Interviewer: The target is a DUF732 domain-containing protein from Mycobacterium, with this sequence: MALLAIGYAPAPAAHADATENLLSAVAQARAGTSCGALRPNPVVDQVAAKINQSTQDYMEHRATQTPLYDPLTGLKILGYGGSKASLLQGASTSDADSIKALILQGYNKIPDCTFADIGANMQQNERTGYWLTAVVLAGP

The starting nanobody, numbered sequentially like the target, is: DVQLQASGGGSVQAGGSLRLSCVASQNITDNNLLGWYRQVPGSQRERVALILGDGQALAGSVEGRFTISRDNAKNSIYLQMNNLKPEDSAVYYCRAFLGGSYWGQGTQVTVSS

Here is the predicted structure of the unmutated complex.
Amino acid sequence: MALLAIGYAPAPAAHADATENLLSAVAQARAGTSCGALRPNPVVDQVAAKINQSTQDYMEHRATQTPLYDPLTGLKILGYGGSKASLLQGASTSDADSIKALILQGYNKIPDCTFADIGANMQQNERTGYWLTAVVLAGP
Amino acid sequence: DVQLQASGGGSVQAGGSLRLSCVASQNITDNNLLGWYRQVPGSQRERVALILGDGQALAGSVEGRFTISRDNAKNSIYLQMNNLKPEDSAVYYCRAFLGGSYWGQGTQVTVSS
């Protein structure tokens, strides 16, 4: 019932521009490859956000379970039609360094042209100061 | 150094349409993240639409009514707004990631009942 019709209900640790910066950085890395551009996808965004939130909850001791790190299960639950997914993550006290860490982790996934769709989430842990980045790449 | 020039705003009655345009002073490619945002006085600026390659993501409140597009040959970003409602009244800003993040100056959209 409660759709986020007025945009995001901002988490206290979220910053307005952070997720767009992450998305743009991955797009620029993709531009350096032979692959076509990644397409933003709202379902893939939701999975990235849920994964990133689970990491946040675990770091804050609000959950006893380990963080989520299987994006494909979440994608299938939410009705994504493809069967391929990869999770990229970064963490640093600097937002730019968290993004850079994620890009470096993705050195062999971003050039994989079978990924067509992207979702991203970025938030800051208020207690530790760490910027948490999550990107899900998805495809058929 | 990078400039974005927004235009196409105006006054329209509810149910009407407007097409916003934004011209960048640099080349745009499919790998540049582009968007439209809007702001009502006293509120935070909200994301309306993003485009990357041929994929778009729209805010739920405008889904089915608005379409974002681009014409790379003209360095232009567009927002087609159909079935406009009074709550769509705002200043609309284009945004482009072209090595850095840049904003247009805004264009006013006013929808009367």
């Amino acid at each position: 019932m409660a759709l986020l019709a007025i945009g995001y209900a901002p988490a206290p640790a979220a910053h307005a521009d952070a997720t767009e910066n992450l998305l743009s950085a991955v797009a620029q890395a993709r531009a350096g490859t032979s692959c076509g551009a990644l397409r933003p996808n709202p379902v893939v965004d939701q999975v990235a956000a849920k994964i990133n939130q689970s990491t946040q909850d675990y770091m804050e001791h609000r959950a006893t379970q380990t963080p989520l790190y299987d994006p494909l299960t979440g994608l299938k639950i939410l009705g994504y039609g493809g069967s391929k997914a990869s999770l990229l993550q970064g963490a640093s006290t600097s937002d730019a360094d968290s993004i850079k860490a994620l890009i470096l982790q993705g050195y062999n996934k971003i050039p994989d042209c079978t990924f067509a769709d992207i979702g991203a989430n970025m938030q800051q842990n208020e207690r530790t100061g760490y910027w948490l980045t999550a990107v899900v790449l998805a495809g058929p | 150094d990078v400039q974005l020039q927004a235009s196409g705003g105006g006054s329209v009655q509810a149910g009407g349409s407007l097409r916003l345009s934004c011209v960048a002073s640099q080349n745009i490619t499919d790998n540049n993240l582009l968007g439209w945002y809007r702001q009502v006085p006293g509120s935070q600026r909200e994301r309306v639409a993003l485009i990357l390659g041929d994929g778009q993501a729209l805010a739920g409140s405008v889904e089915g009514r608005f379409t974002i597009s681009r014409d790379n040959a003209k360095n232009s970003i567009y927002l087609q707004m159909n079935n406009l409602k009074p709550e769509d009244s705002a200043v609309y800003y284009c945004r482009a990631f072209l090595g850095g993040s840049y904003w247009g100056q805004g264009t006013q959209v006013t929808v009367s009942s």

Designer: All the structures and binding outcomes here come from computation, not measurement.

Interviewer: Should the nanobody edit D54R go into the affinity-maturation round?

Designer: Yes, it is predicted to boost binding, and this variant becomes the reference. In CDR2, D54 only grazes target R39, while R54 makes no lasting contact with the target. The contacts don't explain the gain.

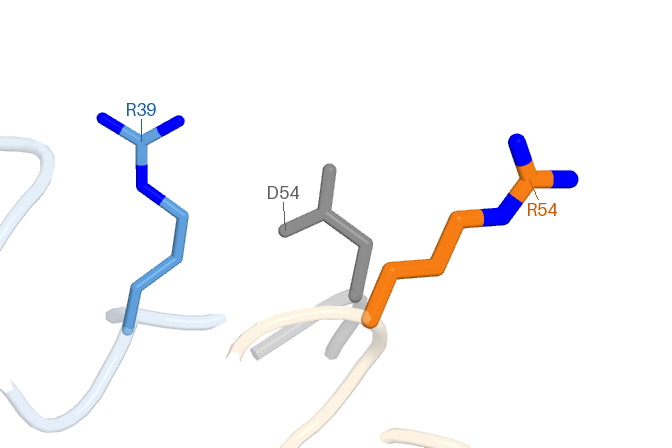
D54R near target R39, with the old side chain gray, the new one orange and target residues blue. Dashes in these pictures mark polar contacts in a single prediction; the description keeps to bonds found in a majority of the models.

Interviewer: Is the interaction likely to be reinforced by L50S?

Designer: No, it is predicted to weaken, so we keep the reference. L50 in CDR2 rests against E20 on a target helix, but serine hardly reaches it. Leucine probably covers the nonpolar stem of that glutamate in a way the small, polar serine cannot.

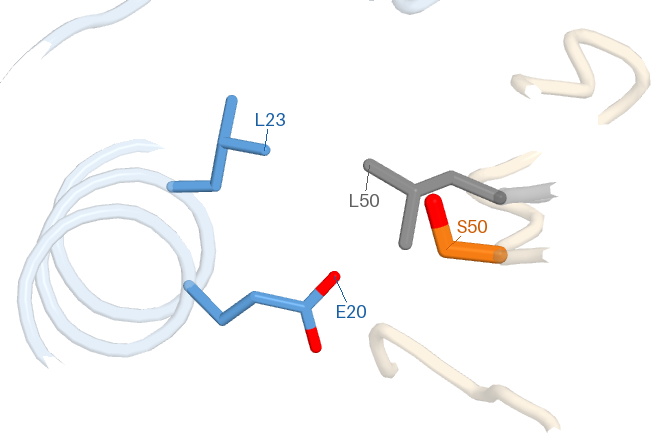
L50S with target E20 and L23.

Interviewer: Can I order L52P+S101R without worrying about losing binding?

Designer: No, predicted binding drops sharply. In the reference, L52 in CDR2 lies against target A27 and P40, while S101 in CDR3 has no stable contact. The variant cannot be placed reliably on the target. Proline may remove that hydrophobic packing and distort the backbone, though neither edit is tested alone.

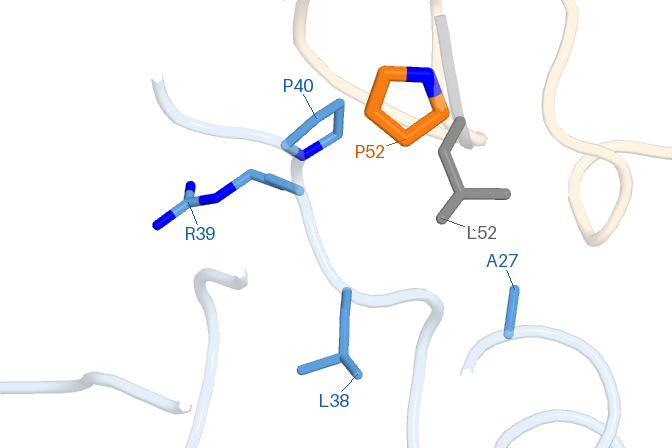
L52P with target A27, L38, R39 and P40, the variant laid onto the reference pose.

Interviewer: What happens to binding if we go with G53S+A57M?

Designer: It improves greatly in the prediction, giving a new reference. Both edits are in CDR2. G53 brushes target A37, and S53 brushes L38 as well. A57 sits against target P40 and P42, whereas M57 spans L23 and P40. Binder N31 also gains packing against target A37. A long, flexible methionine plausibly suits the hydrophobic patch between the target's helix and loop, but the credit belongs to the pair.

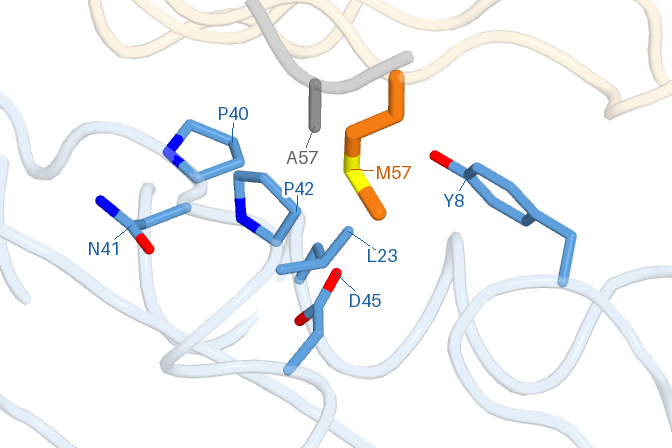
A57M with target residues including L23, P40 and P42.

Interviewer: Does L98K belong in the maturation round?

Designer: No, it is predicted to undermine binding badly, and the reference stands. Neither leucine nor lysine at this CDR3 position keeps a contact with the target, so the contacts offer no explanation.

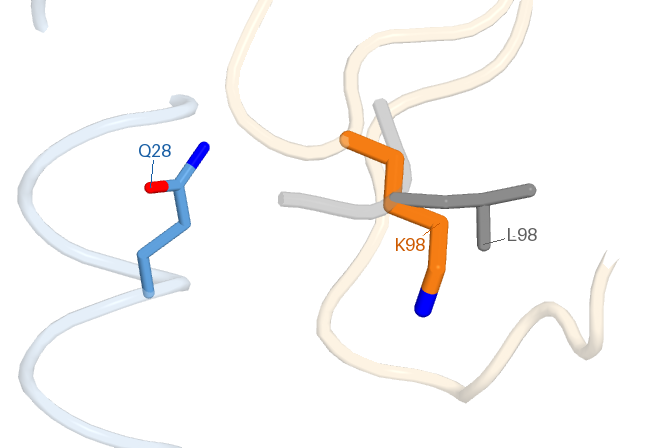
L98K with target Q28.

Interviewer: Is L50F likely to strengthen the interaction?

Designer: No, the model has it far weaker, so L50 stays. Phenylalanine gives up leucine's packing on target E20 for L23 and P40. Binder L33 and L52 also meet target L23, and M57 reaches target D45. The ring may be too bulky to preserve the fit around E20, and the added contacts don't make up for the change.

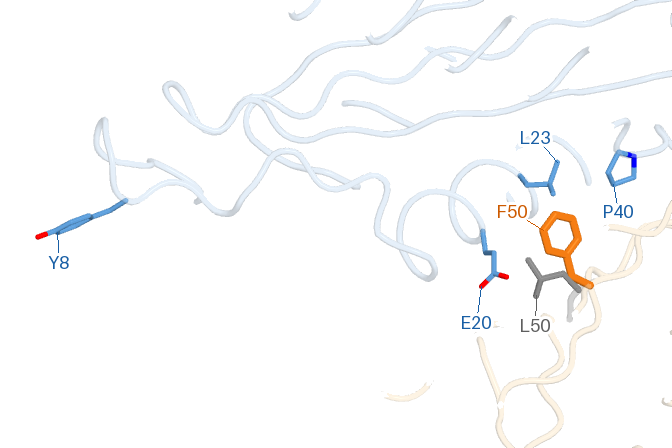
L50F with target Y8, E20, L23 and P40.

Interviewer: Can I order D30A+R54D+Q56E+L98K and expect to keep binding?

Designer: Yes, binding is expected to improve, and all four edits enter the reference. R54 only skims target R39 in the outgoing reference, while the restored D54 forms a salt bridge with it. Position 30 in CDR1 grazes target A37 before and after, and neither 56 in CDR2 nor 98 holds a contact.

Pairing opposite charges could contribute, but no edit is isolated here. Since D54R helped earlier and L98K alone hurt, their effects seem to depend on the surrounding sequence.

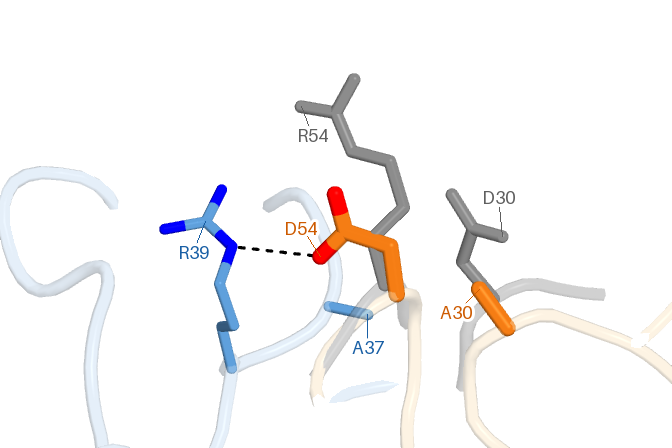
R54D and D30A with target A37 and R39.

Interviewer: What happens with I28L+S53G+G55S+K98M?

Designer: Predicted binding gets much weaker, so none is kept. In the reference, S53 lightly touches target A37 and L38, and neighboring G55 skims target R39 and P40. I28 in CDR1 and K98 have no steady partners. The variant has no trustworthy pose. Exchanging glycine and serine might reshape CDR2 beside the target loop, but the cause is unresolved.

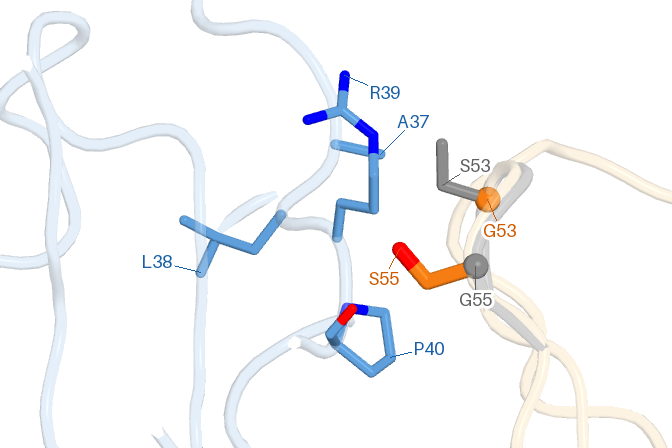
G55S and S53G with target A37, L38, R39 and P40, the variant laid onto the reference pose.

Interviewer: Should L33F go into the maturation round?

Designer: No, the prediction is a large loss, and we keep L33. This CDR1 leucine packs against target E20, and with phenylalanine the model finds no convincing complex. As at position 50, an aromatic ring probably crowds the space beside the helix.

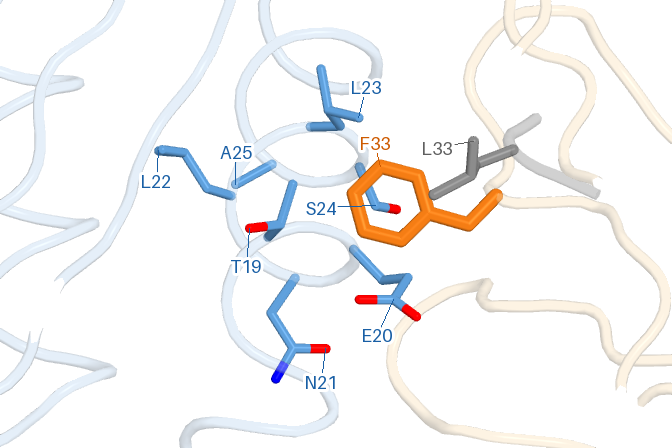
L33F with target residues T19 through A25, the variant laid onto the reference pose.

Interviewer: Would I28L+M57F reinforce the interaction?

Designer: No, it is predicted to suffer heavily, and the reference is unchanged. Position 28 has no lasting contact either way. M57 nestles against target L23 and P40, but F57 merely grazes target D45. The nanobody shifts, and its D54 loses the salt bridge to target R39. A rigid ring may not fit where methionine bends into place, although I28L could contribute.

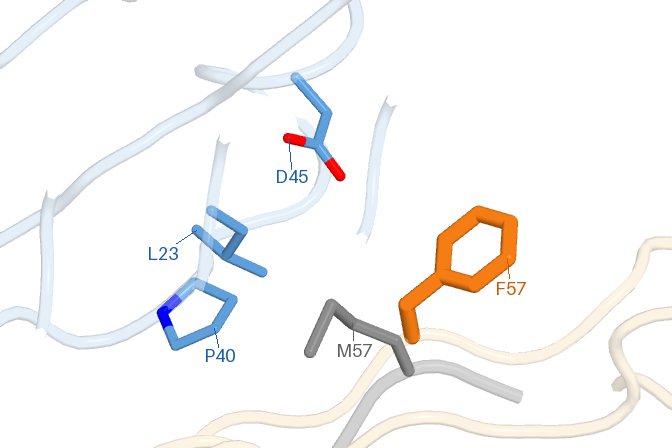
M57F with target L23, P40 and D45.

Interviewer: Can I order A30D+N31F+S53G+M57D without risking binding?

Designer: No, expect a steep drop, so we leave these out. N31 in CDR1 packs against target A27, A31 and A37, whereas F31 has no stable contact, and D30 loses alanine's slight touch on target A37. G53 brushes target A27 instead of A37 and L38. D57 only grazes target P40, giving up methionine's packing there and on L23.

The pose moves: binder N32 packs against and hydrogen-bonds to target S24, and binder R47 pairs with target D45. Meanwhile L50 leaves target E20, and D54 loses its bridge to target R39. The new polar contacts apparently cannot replace the old fit.

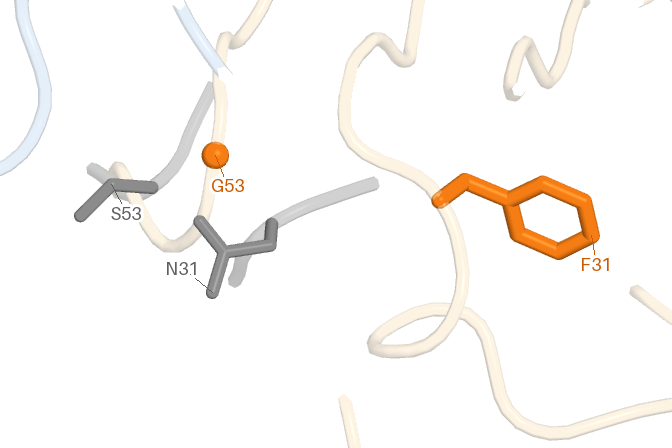
N31F and S53G, with the old binder laid onto the new pose and no target residue close enough to draw.

Interviewer: What does F97K do to binding?

Designer: It weakens it greatly in the model, so F97 stays. That CDR3 ring lies against target E20 and S24, while the lysine variant has no dependable placement. A positive charge might seem suited to the glutamate, but a broad surface against the helix appears to matter more.

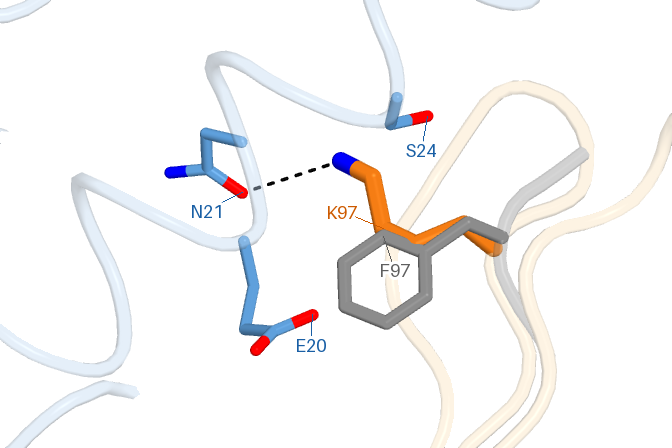
F97K with target E20, N21 and S24.

Interviewer: Should L33I+R95V go forward into maturation?

Designer: No, predicted binding falls a long way, and the reference holds. L33 packs against target E20, and R95 in CDR3 forms a salt bridge with target D17. The variant yields no credible pose. Valine cannot make that bridge, and isoleucine branches closer to the backbone than leucine, so either edit could be responsible.

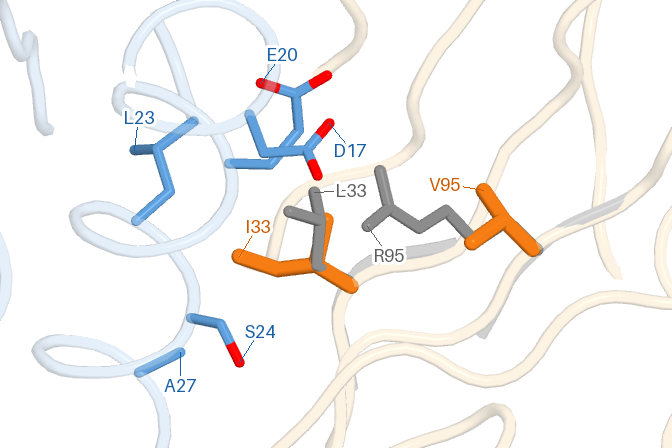
L33I and R95V with target D17, E20, L23, S24 and A27, the variant laid onto the reference pose.

Interviewer: Is the interaction likely to be reinforced by A30L+G55F+M57K+R95K?

Designer: No, it is predicted to be far weaker, so none carries forward. In the reference, A30 and G55 lightly touch the target loop, M57 covers target L23 and P40, and R95 pairs with target D17. The variant's placement is uncertain. Bulk at 30 and 55, charge on a hydrophobic patch, or losing arginine's geometry could each do harm.

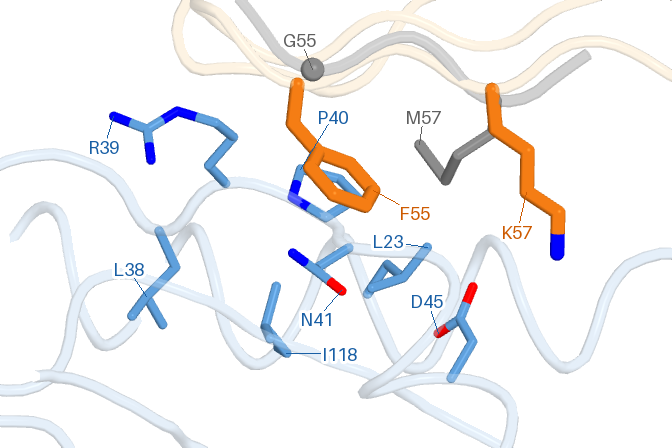
G55F and M57K with target residues including L23, R39 and P40, the variant laid onto the reference pose.

Interviewer: Can I order N31F+F97R without worrying about binding?

Designer: No, the model forecasts a severe loss, and we keep the reference. N31 fits against target A27, A31 and A37, and F97 against target E20 and S24, but the variant has no reliable pose. Those alanines may leave little room for a ring, and arginine may share lysine's shortcoming at 97. The two effects can't be separated.

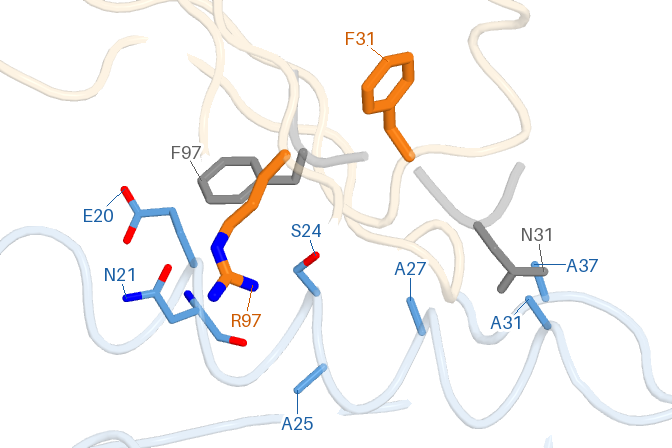
N31F and F97R with target residues including E20, S24, A27, A31 and A37, the variant laid onto the reference pose.

Interviewer: What happens to binding if we go with L50T+F97Y?

Designer: Predicted binding is roughly unchanged, so the reference stays. Y97 keeps phenylalanine's packing on target E20 and S24 and adds a hydrogen bond to E20. T50 only grazes that glutamate, where leucine packed, and binder R47 loses its salt bridge to it. Binder Y37 gains packing against E20, as do L33 and L52 against target L23. The gains and losses may cancel.

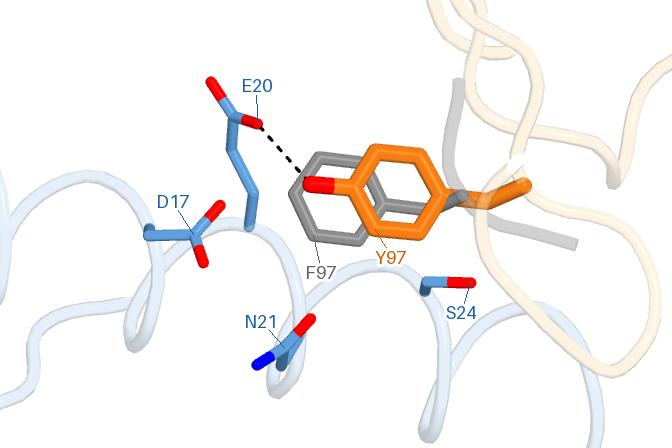
F97Y with target D17, E20, N21 and S24.

Interviewer: Which design comes out best overall?

Designer: The current reference, which carries D30A+G53S+Q56E+A57M+L98K and has D54 restored. It is predicted to bind far better than the start, with a confidently modelled interface: DVQLQASGGGSVQAGGSLRLSCVASQNITANNLLGWYRQVPGSQRERVALILSDGEMLAGSVEGRFTISRDNAKNSIYLQMNNLKPEDSAVYYCRAFKGGSYWGQGTQVTVSS

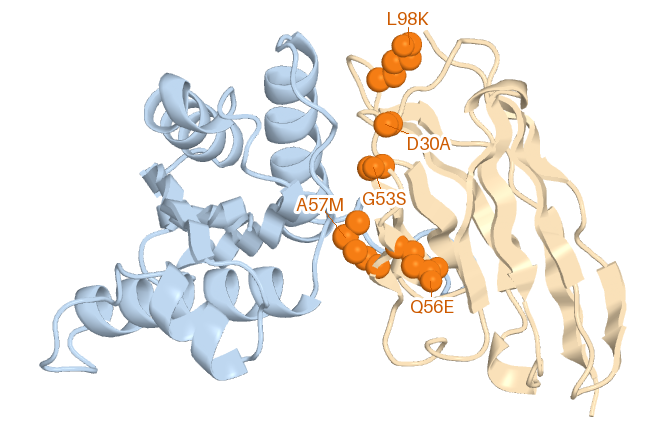
The whole final complex, with the target pale blue, the binder pale orange and side chains that differ from the start as orange spheres.

Interviewer: What does this target want from a binder?

Designer: The predictions favor surrounding target E20. Binder L33, L50 and F97 pack against it, while framework Y37 supplies a hydrogen bond and framework R47 a salt bridge. Leucine suits 33 and 50, and 97 suits an aromatic ring, with tyrosine tolerated alongside T50.

They also favor hydrophobic side chains linking the target's helix and loop: L52 on A27 and P40, and flexible M57 on L23 and P40, introduced together with S53. Compact N31 fits the target's alanines. Binder R95 pairs with target D17 and D54 with target R39, though the preference at 54 seems to depend on context.

They argue against phenylalanine at 33 or 50, serine at 50 and lysine at 97. On weaker evidence from combined edits, avoid proline at 52, a ring at 31, a ring or charge at 57, and replacing G55 or R95.